# Reading side-chain replacements in a minibinder for a VCBS repeat protein

The starting design is an 81-residue minibinder that lays a short strand and two helices against a bacterial VCBS repeat-containing protein. The structures here are models and the outcomes are computed, so every effect on binding is a prediction.

Target: MFLTPCDLDRDGRVDVAVAVRGGDLLYFRCERLRPLTWRTWPIHMPPGTGTGKAVAAGDLNLDGRVDLVVSCENARGRSGVFWLSWRGSVFDAEWDAHEISGREEGTKYDLVRLIDLDEDGDLDVLTCEERDNLGVIWYENPTR

Starting design: RKWVKRLGAKDDDDDKEYNKERAKKVKKFMKQINMEENMIFFNKLASDEEDDEEVWREFERGIEKSQKKLKKKVKKLFFNR

Computed backbone of the complex, before any changes:
Amino acid sequence: MFLTPCDLDRDGRVDVAVAVRGGDLLYFRCERLRPLTWRTWPIHMPPGTGTGKAVAAGDLNLDGRVDLVVSCENARGRSGVFWLSWRGSVFDAEWDAHEISGREEGTKYDLVRLIDLDEDGDLDVLTCEERDNLGVIWYENPTR
Amino acid sequence: RKWVKRLGAKDDDDDKEYNKERAKKVKKFMKQINMEENMIFFNKLASDEEDDEEVWREFERGIEKSQKKLKKKVKKLFFNR
């Protein structure tokens, strides 16, 4: 289980996103720092994905909203890496899903990170695939 | 629009062992960075700091350093220089 600190609703406070085995992604919103207080919101995994493993947060389509990238294990024939965008509210359980890896190869993805590797101004996705010997994978973001 | 996949390890039959070793090193480095960032974040949450924005700014500074390190290591893998 990998916890990802993020500011999902851009309120300047500390939040956490996590993929939980066999269930929804969980968004822990920090409501107060002293005492430390959290509130939890589910975000549904789209149909046809592997089992969620890691999450990364960033603005992938440059619309000013924070998106989530999810990597999965058990992804044979299923989406192993995809991203989610919200439309109405970060507190909605249904987010719009967008493919990154496709479903034709890759079985066990691990950590995922967002990084601008080619310095084109959009965030790329860096991950590792461990079962089908794909190794370290850089998915170049097509936005810019 | 389609994400373009690049494999950091050369993905052909002749170089599978070389690719596997390089990927293993980068994966270890990514895990180390994630663990360090989480430790910085949670240690700062447990501190006496009462300013939410300062906790977040300290974490962001740590992330920037980690991203620079990761970027250097990964660029060698994908650009081979």

The binder's strand pairs with the target backbone at W138 and E140, while binder W3 nestles among target L60, W83, I100, V125 and Y139. The helices cover a hydrophobic stretch including target L111, L126 and V136, and binder N34, E37 and Q67 make polar contacts with target R113.

All replacements are in the binder. Each mutant is built on the incumbent, the best design so far, and its replacements are carried forward only if it is superior.

## R to F at position 6, E to W at position 49, F to W at position 78

Binder R6 lies against target W138 and forms a salt bridge with E140. Binder E49 grazes target R34, and binder F78 covers target V136, I137 and W138. How do these larger rings fare?

Result: The mutant is inferior by the score. F6 keeps the strand pairing without the salt bridge, and both tryptophans repeat the old contacts. Binder Q67, L70 and L77 lose contacts, so W78 may crowd the second helix, though its effect is not isolated.

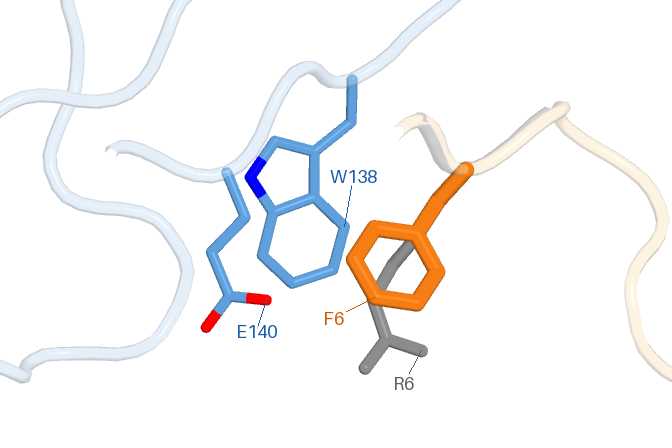
R to F at position 6 beside target W138 and E140, with the old side chain gray, the new one orange and target residues blue. Here and below, any dashes link polar atoms that lie close in one sampled model; the text goes by what most predictions agree on, which may be fewer bonds.

## E to K at position 37

Binder E37, in the first helix, forms a salt bridge with target R113. What does reversing its charge do?

Result: By the score, this mutant is inferior. K37 reaches target P5 but sits near R113, probably trading attraction for repulsion.

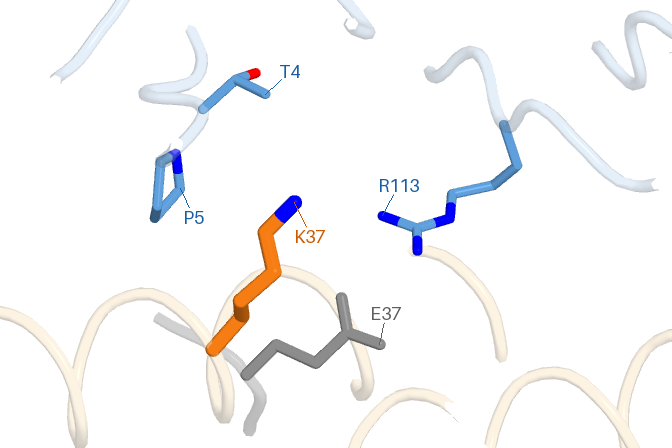
E to K at position 37, with target T4, P5 and R113.

## E to F at position 49

Binder E49 sits in a loop and only brushes target R34. Does an aromatic ring matter here?

Result: The score is essentially unchanged. F49 finds no lasting contact, suggesting that this side chain contributes little.

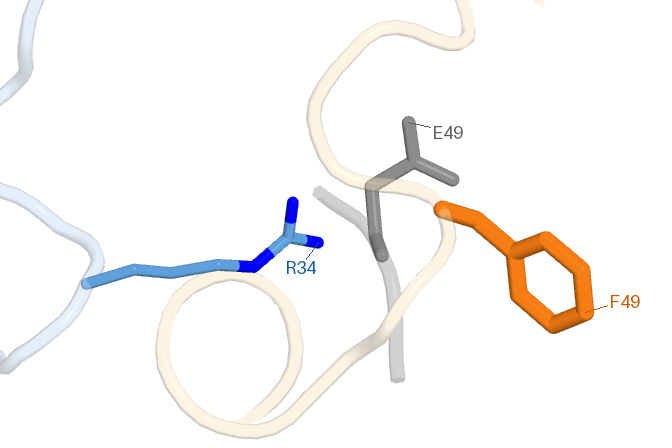
E to F at position 49, with target R34.

## I to L at position 33

Binder I33, in the first helix, hardly reaches target R113. What happens when its branch point moves?

Result: The mutant is superior by the score and becomes the incumbent. L33 rests against R113, and binder V26 gains contact with target C128. Leucine branches farther from the backbone, which likely suits both the helix and packing along the arginine.

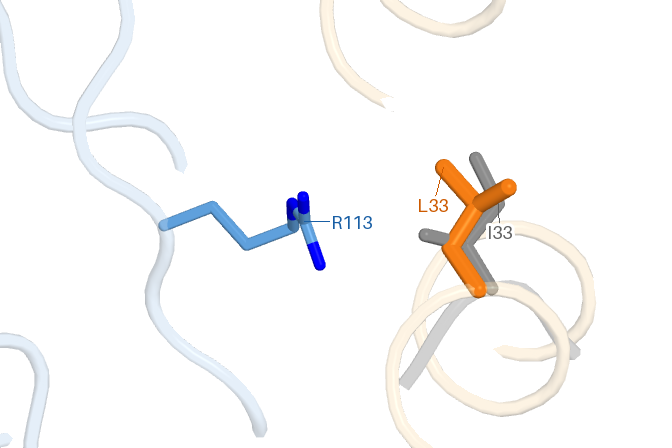
I to L at position 33, with target R113.

## V to K at position 4

Binder V4 touches target E140 and pairs with its backbone. How does a positive charge fare beside this acid?

Result: Mutant and incumbent are about level. K4 keeps both contacts but forms no salt bridge, so the backbone seems to do the work.

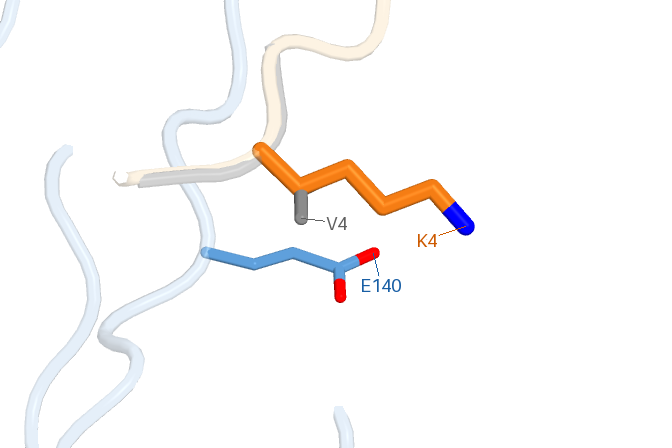
V to K at position 4, with target E140.

## L to K at position 7

Binder L7, on the strand, leans on target I137. What follows from making it charged?

Result: The score hardly moves. K7 leaves I137 and only skims target L134 and V136, so the leucine contact appears dispensable.

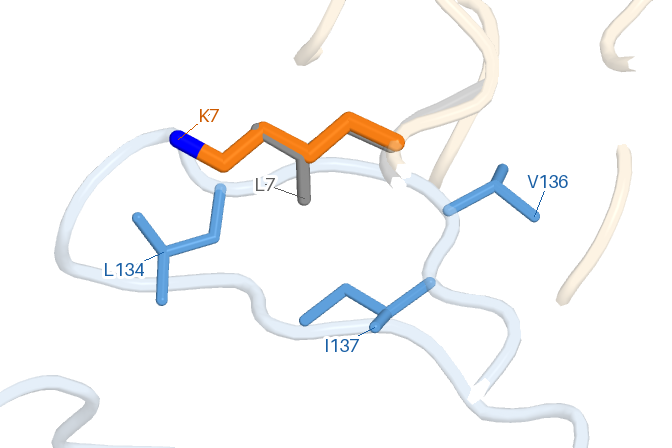
L to K at position 7, with target L134, V136 and I137.

## R to Y at position 6

Binder R6 contacts target W138 and pairs its charge with E140. How does tyrosine compare?

Result: The two are comparable by the score. Y6 keeps the strand pairing and packing, and its hydrogen bond to E140 plausibly stands in for the salt bridge.

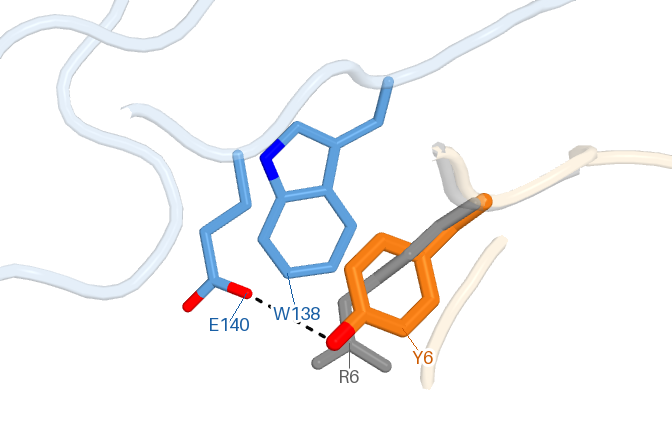
R to Y at position 6, with target W138 and E140.

## R to K at position 6, L to F at position 70, L to M at position 77

Binder R6 bridges to target E140. In the second helix, binder L70 touches target R113, I115 and L126, and binder L77 touches target V136. What do these replacements within chemical families do?

Result: They leave the score about where it was. K6 retains the salt bridge, while F70 and M77 keep the leucines' partners. Preserved chemistry may explain the tie, although contacts shift elsewhere.

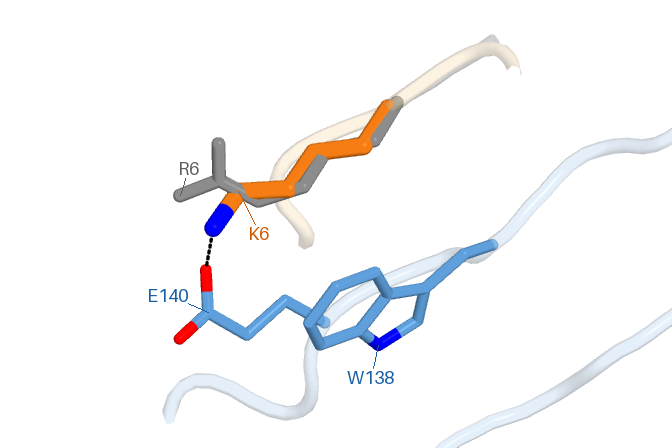
R to K at position 6, with target W138 and E140.

## R to Y at position 6, G to S at position 8, D to R at position 48

Binder R6 engages target W138 and E140, binder G8 bonds to the backbone of target V136, and binder D48 grazes target R34. How does the combination fare?

Result: It roughly ties with the incumbent. Y6 again bonds to E140, S8 adds a hydrogen bond to V136, and the R48 backbone bonds to R34. Losses elsewhere, including binder E49's backbone bond to R34, may offset these gains.

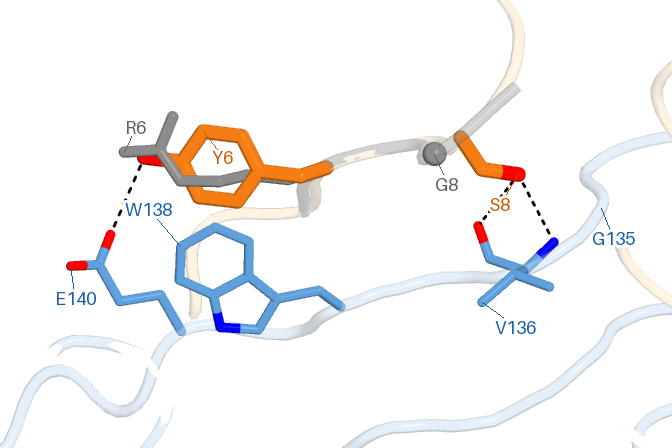
R to Y at position 6 and G to S at position 8, with target G135, V136, W138 and E140.

## V to R at position 4

Binder V4 pairs with the backbone of target E140. What does arginine's long reach change?

Result: No clear difference emerges in the score. Like lysine, R4 keeps the pairing without forming a salt bridge.

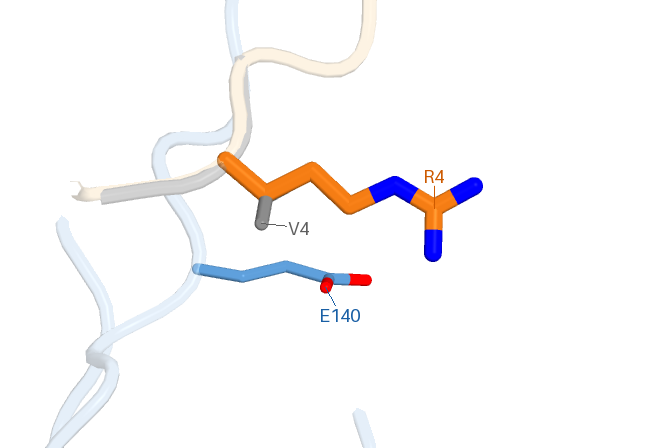
V to R at position 4, with target E140.

## V to Q at position 26, D to S at position 52, F to M at position 78

Binder V26 touches target C128 and V136, binder D52 touches target R13 and L33, and binder F78 spans target L126, V136, I137 and W138. What happens when all three change?

Result: The mutant is far inferior by the score. Q26 brings a polar amide to valine's nonpolar partners, S52 loses R13, and M78 retains only W138. Poorer hydrophobic packing is a likely cause, but the replacements cannot be judged separately.

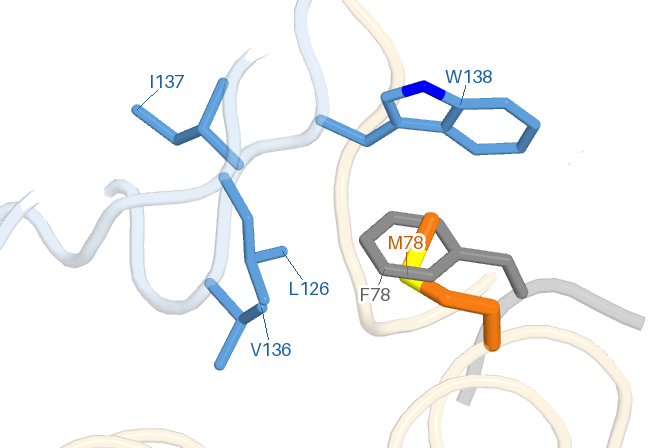
F to M at position 78, with target L126, V136, I137 and W138.

## R to S at position 1, K to P at position 2, W to R at position 56

Binder R1 and K2 make only glancing contact with target P142, while binder W56 lies across target P5, C6, D7 and V14. How does this set compare?

Result: Superior by the score, this mutant takes over as incumbent. S1 hydrogen-bonds to the backbone of target E99 and I100, P2 settles against P142, and R56 touches target G12 and V14. A better-anchored, stiffer N-terminus could explain the gain, though no single replacement can be credited.

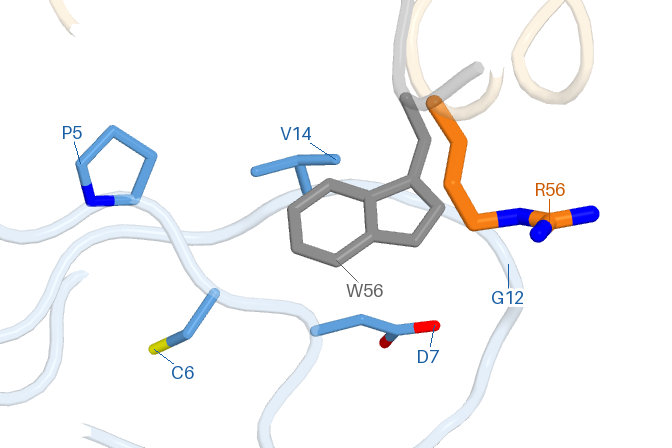
W to R at position 56, with target P5, C6, D7, G12 and V14.

## S to D at position 1, K to L at position 31, E to P at position 37

Binder S1 bonds to target E99 and I100, binder K31 touches target F2 and L111, and binder E37 bridges to target R113. What is the joint effect?

Result: The score marks this mutant as far inferior. D1 loses serine's hydrogen bonds, L31 keeps lysine's partners, and P37 has no stable target contact. Proline removes the salt bridge and may distort the helix, but its share of the loss is unknown.

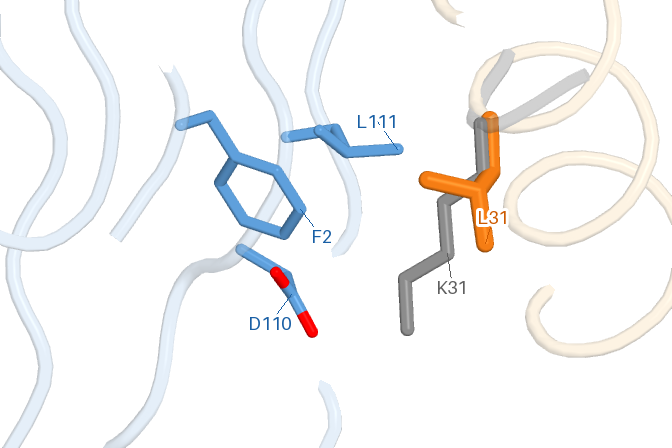
K to L at position 31, with target F2, D110 and L111.

## V to H at position 4, D to V at position 51, Q to I at position 67

Binder V4 pairs with target E140, binder D51 brushes target L33, and binder Q67 hydrogen-bonds to target R113 and the L114 backbone. How do these replacements fare?

Result: Together they are far inferior by the score. H4 keeps the pairing, V51 holds no contact, and I67 touches target I115 but cannot make glutamine's bonds. Binder N34 also loses its bond to R113. Damage to this polar network is a plausible, though unisolated, cause.

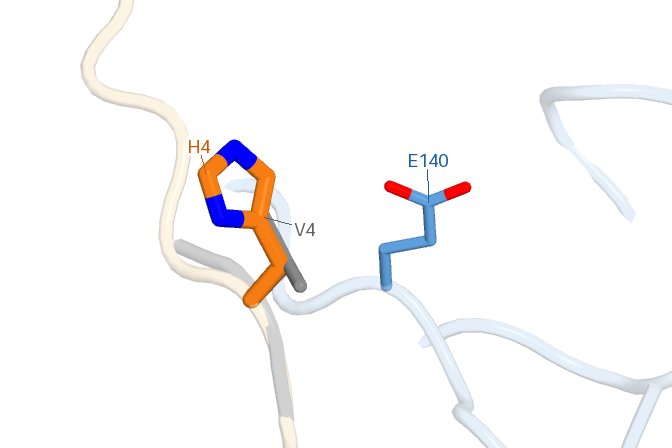
V to H at position 4, with target E140.

## W to F at position 3

Binder W3 fills the pocket lined by target L60, W83, I100, V125 and Y139, near P142. What does a smaller ring do?

Result: The mutant is on a par with the incumbent. F3 loses W83 and P142 but keeps the other contacts, apparently filling enough of the pocket.

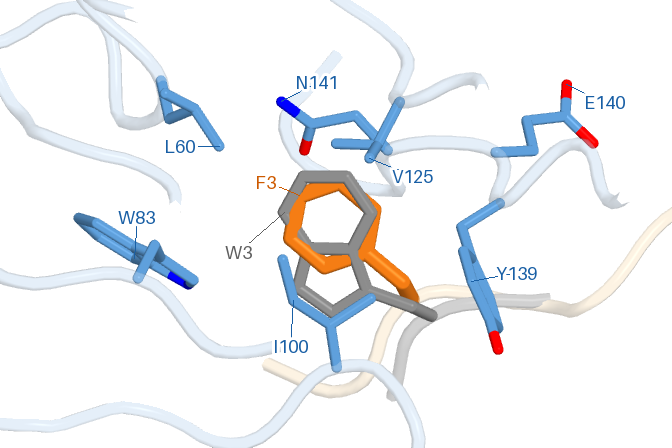
W to F at position 3, with target L60, W83, I100, V125, Y139, E140 and N141.

## A to M at position 23

Binder A23, in the first helix, faces target C128 and G135. How does a longer side chain fare?

Result: The score stays about the same. M23 also reaches target E130 and V136, but binder K16 and V26 lose contacts, perhaps cancelling the benefit.

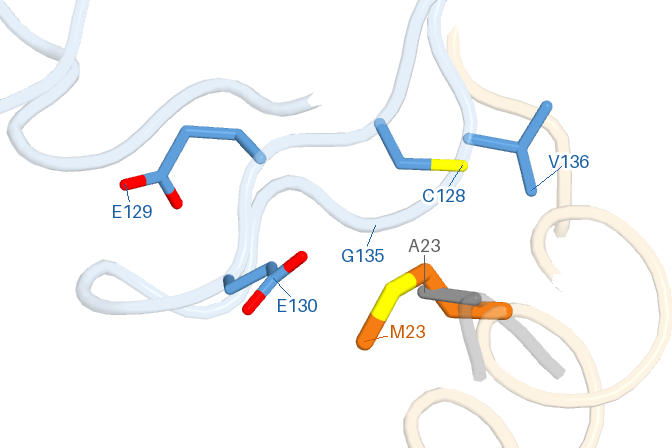
A to M at position 23, with target C128, E129, E130, G135 and V136.

## E to D at position 37

Binder E37 pairs its charge with target R113. What happens with a shorter acid?

Result: This mutant is inferior by the score. D37 keeps the salt bridge, yet binder K16, A23 and K31 lose contacts. Aspartate's shorter reach and lower helix propensity may shift the helix, so charge alone seems insufficient.

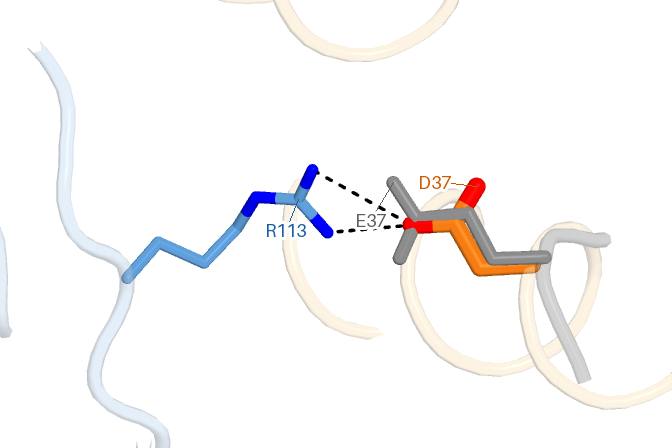
E to D at position 37, with target R113.

## The final design and what the target wants

The best design carries I to L at position 33, R to S at position 1, K to P at position 2 and W to R at position 56. It is far superior to the start by the score, with a confidently predicted interface.

Final design: SPWVKRLGAKDDDDDKEYNKERAKKVKKFMKQLNMEENMIFFNKLASDEEDDEEVRREFERGIEKSQKKLKKKVKKLFFNR

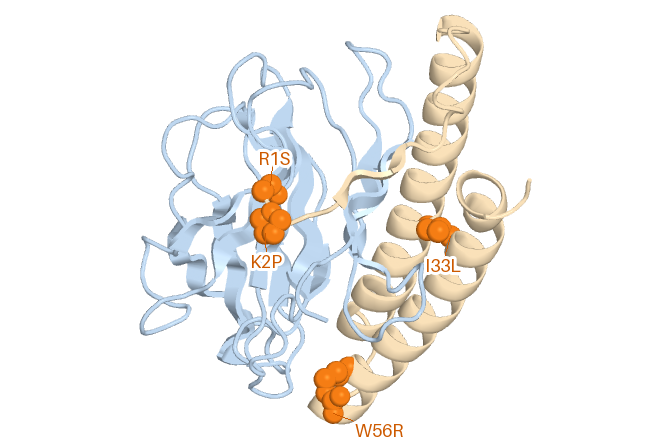
The final complex, with the target pale blue, the binder pale orange and side chains that differ from the start as orange spheres.

The predictions favor a strand paired with target W138 and E140, preceded by an aromatic ring, W or F, at binder position 3. Strand positions 4 and 7 tolerate a positive charge, and position 6 accepts R or Y. Binder S1, P2 and R56 are favored as a set.

Around target R113, the models prefer leucine at binder position 33 and glutamate at 37, alongside hydrogen bonds from binder N34 and Q67. Nonpolar binder V26, M30, L70, V74, L77 and F78 cover the patch around target L126 and V136.

The predictions argue against lysine or aspartate at binder position 37. With less certainty, since these come in combinations, they also discourage proline there, glutamine at 26, isoleucine at 67 and replacing F78.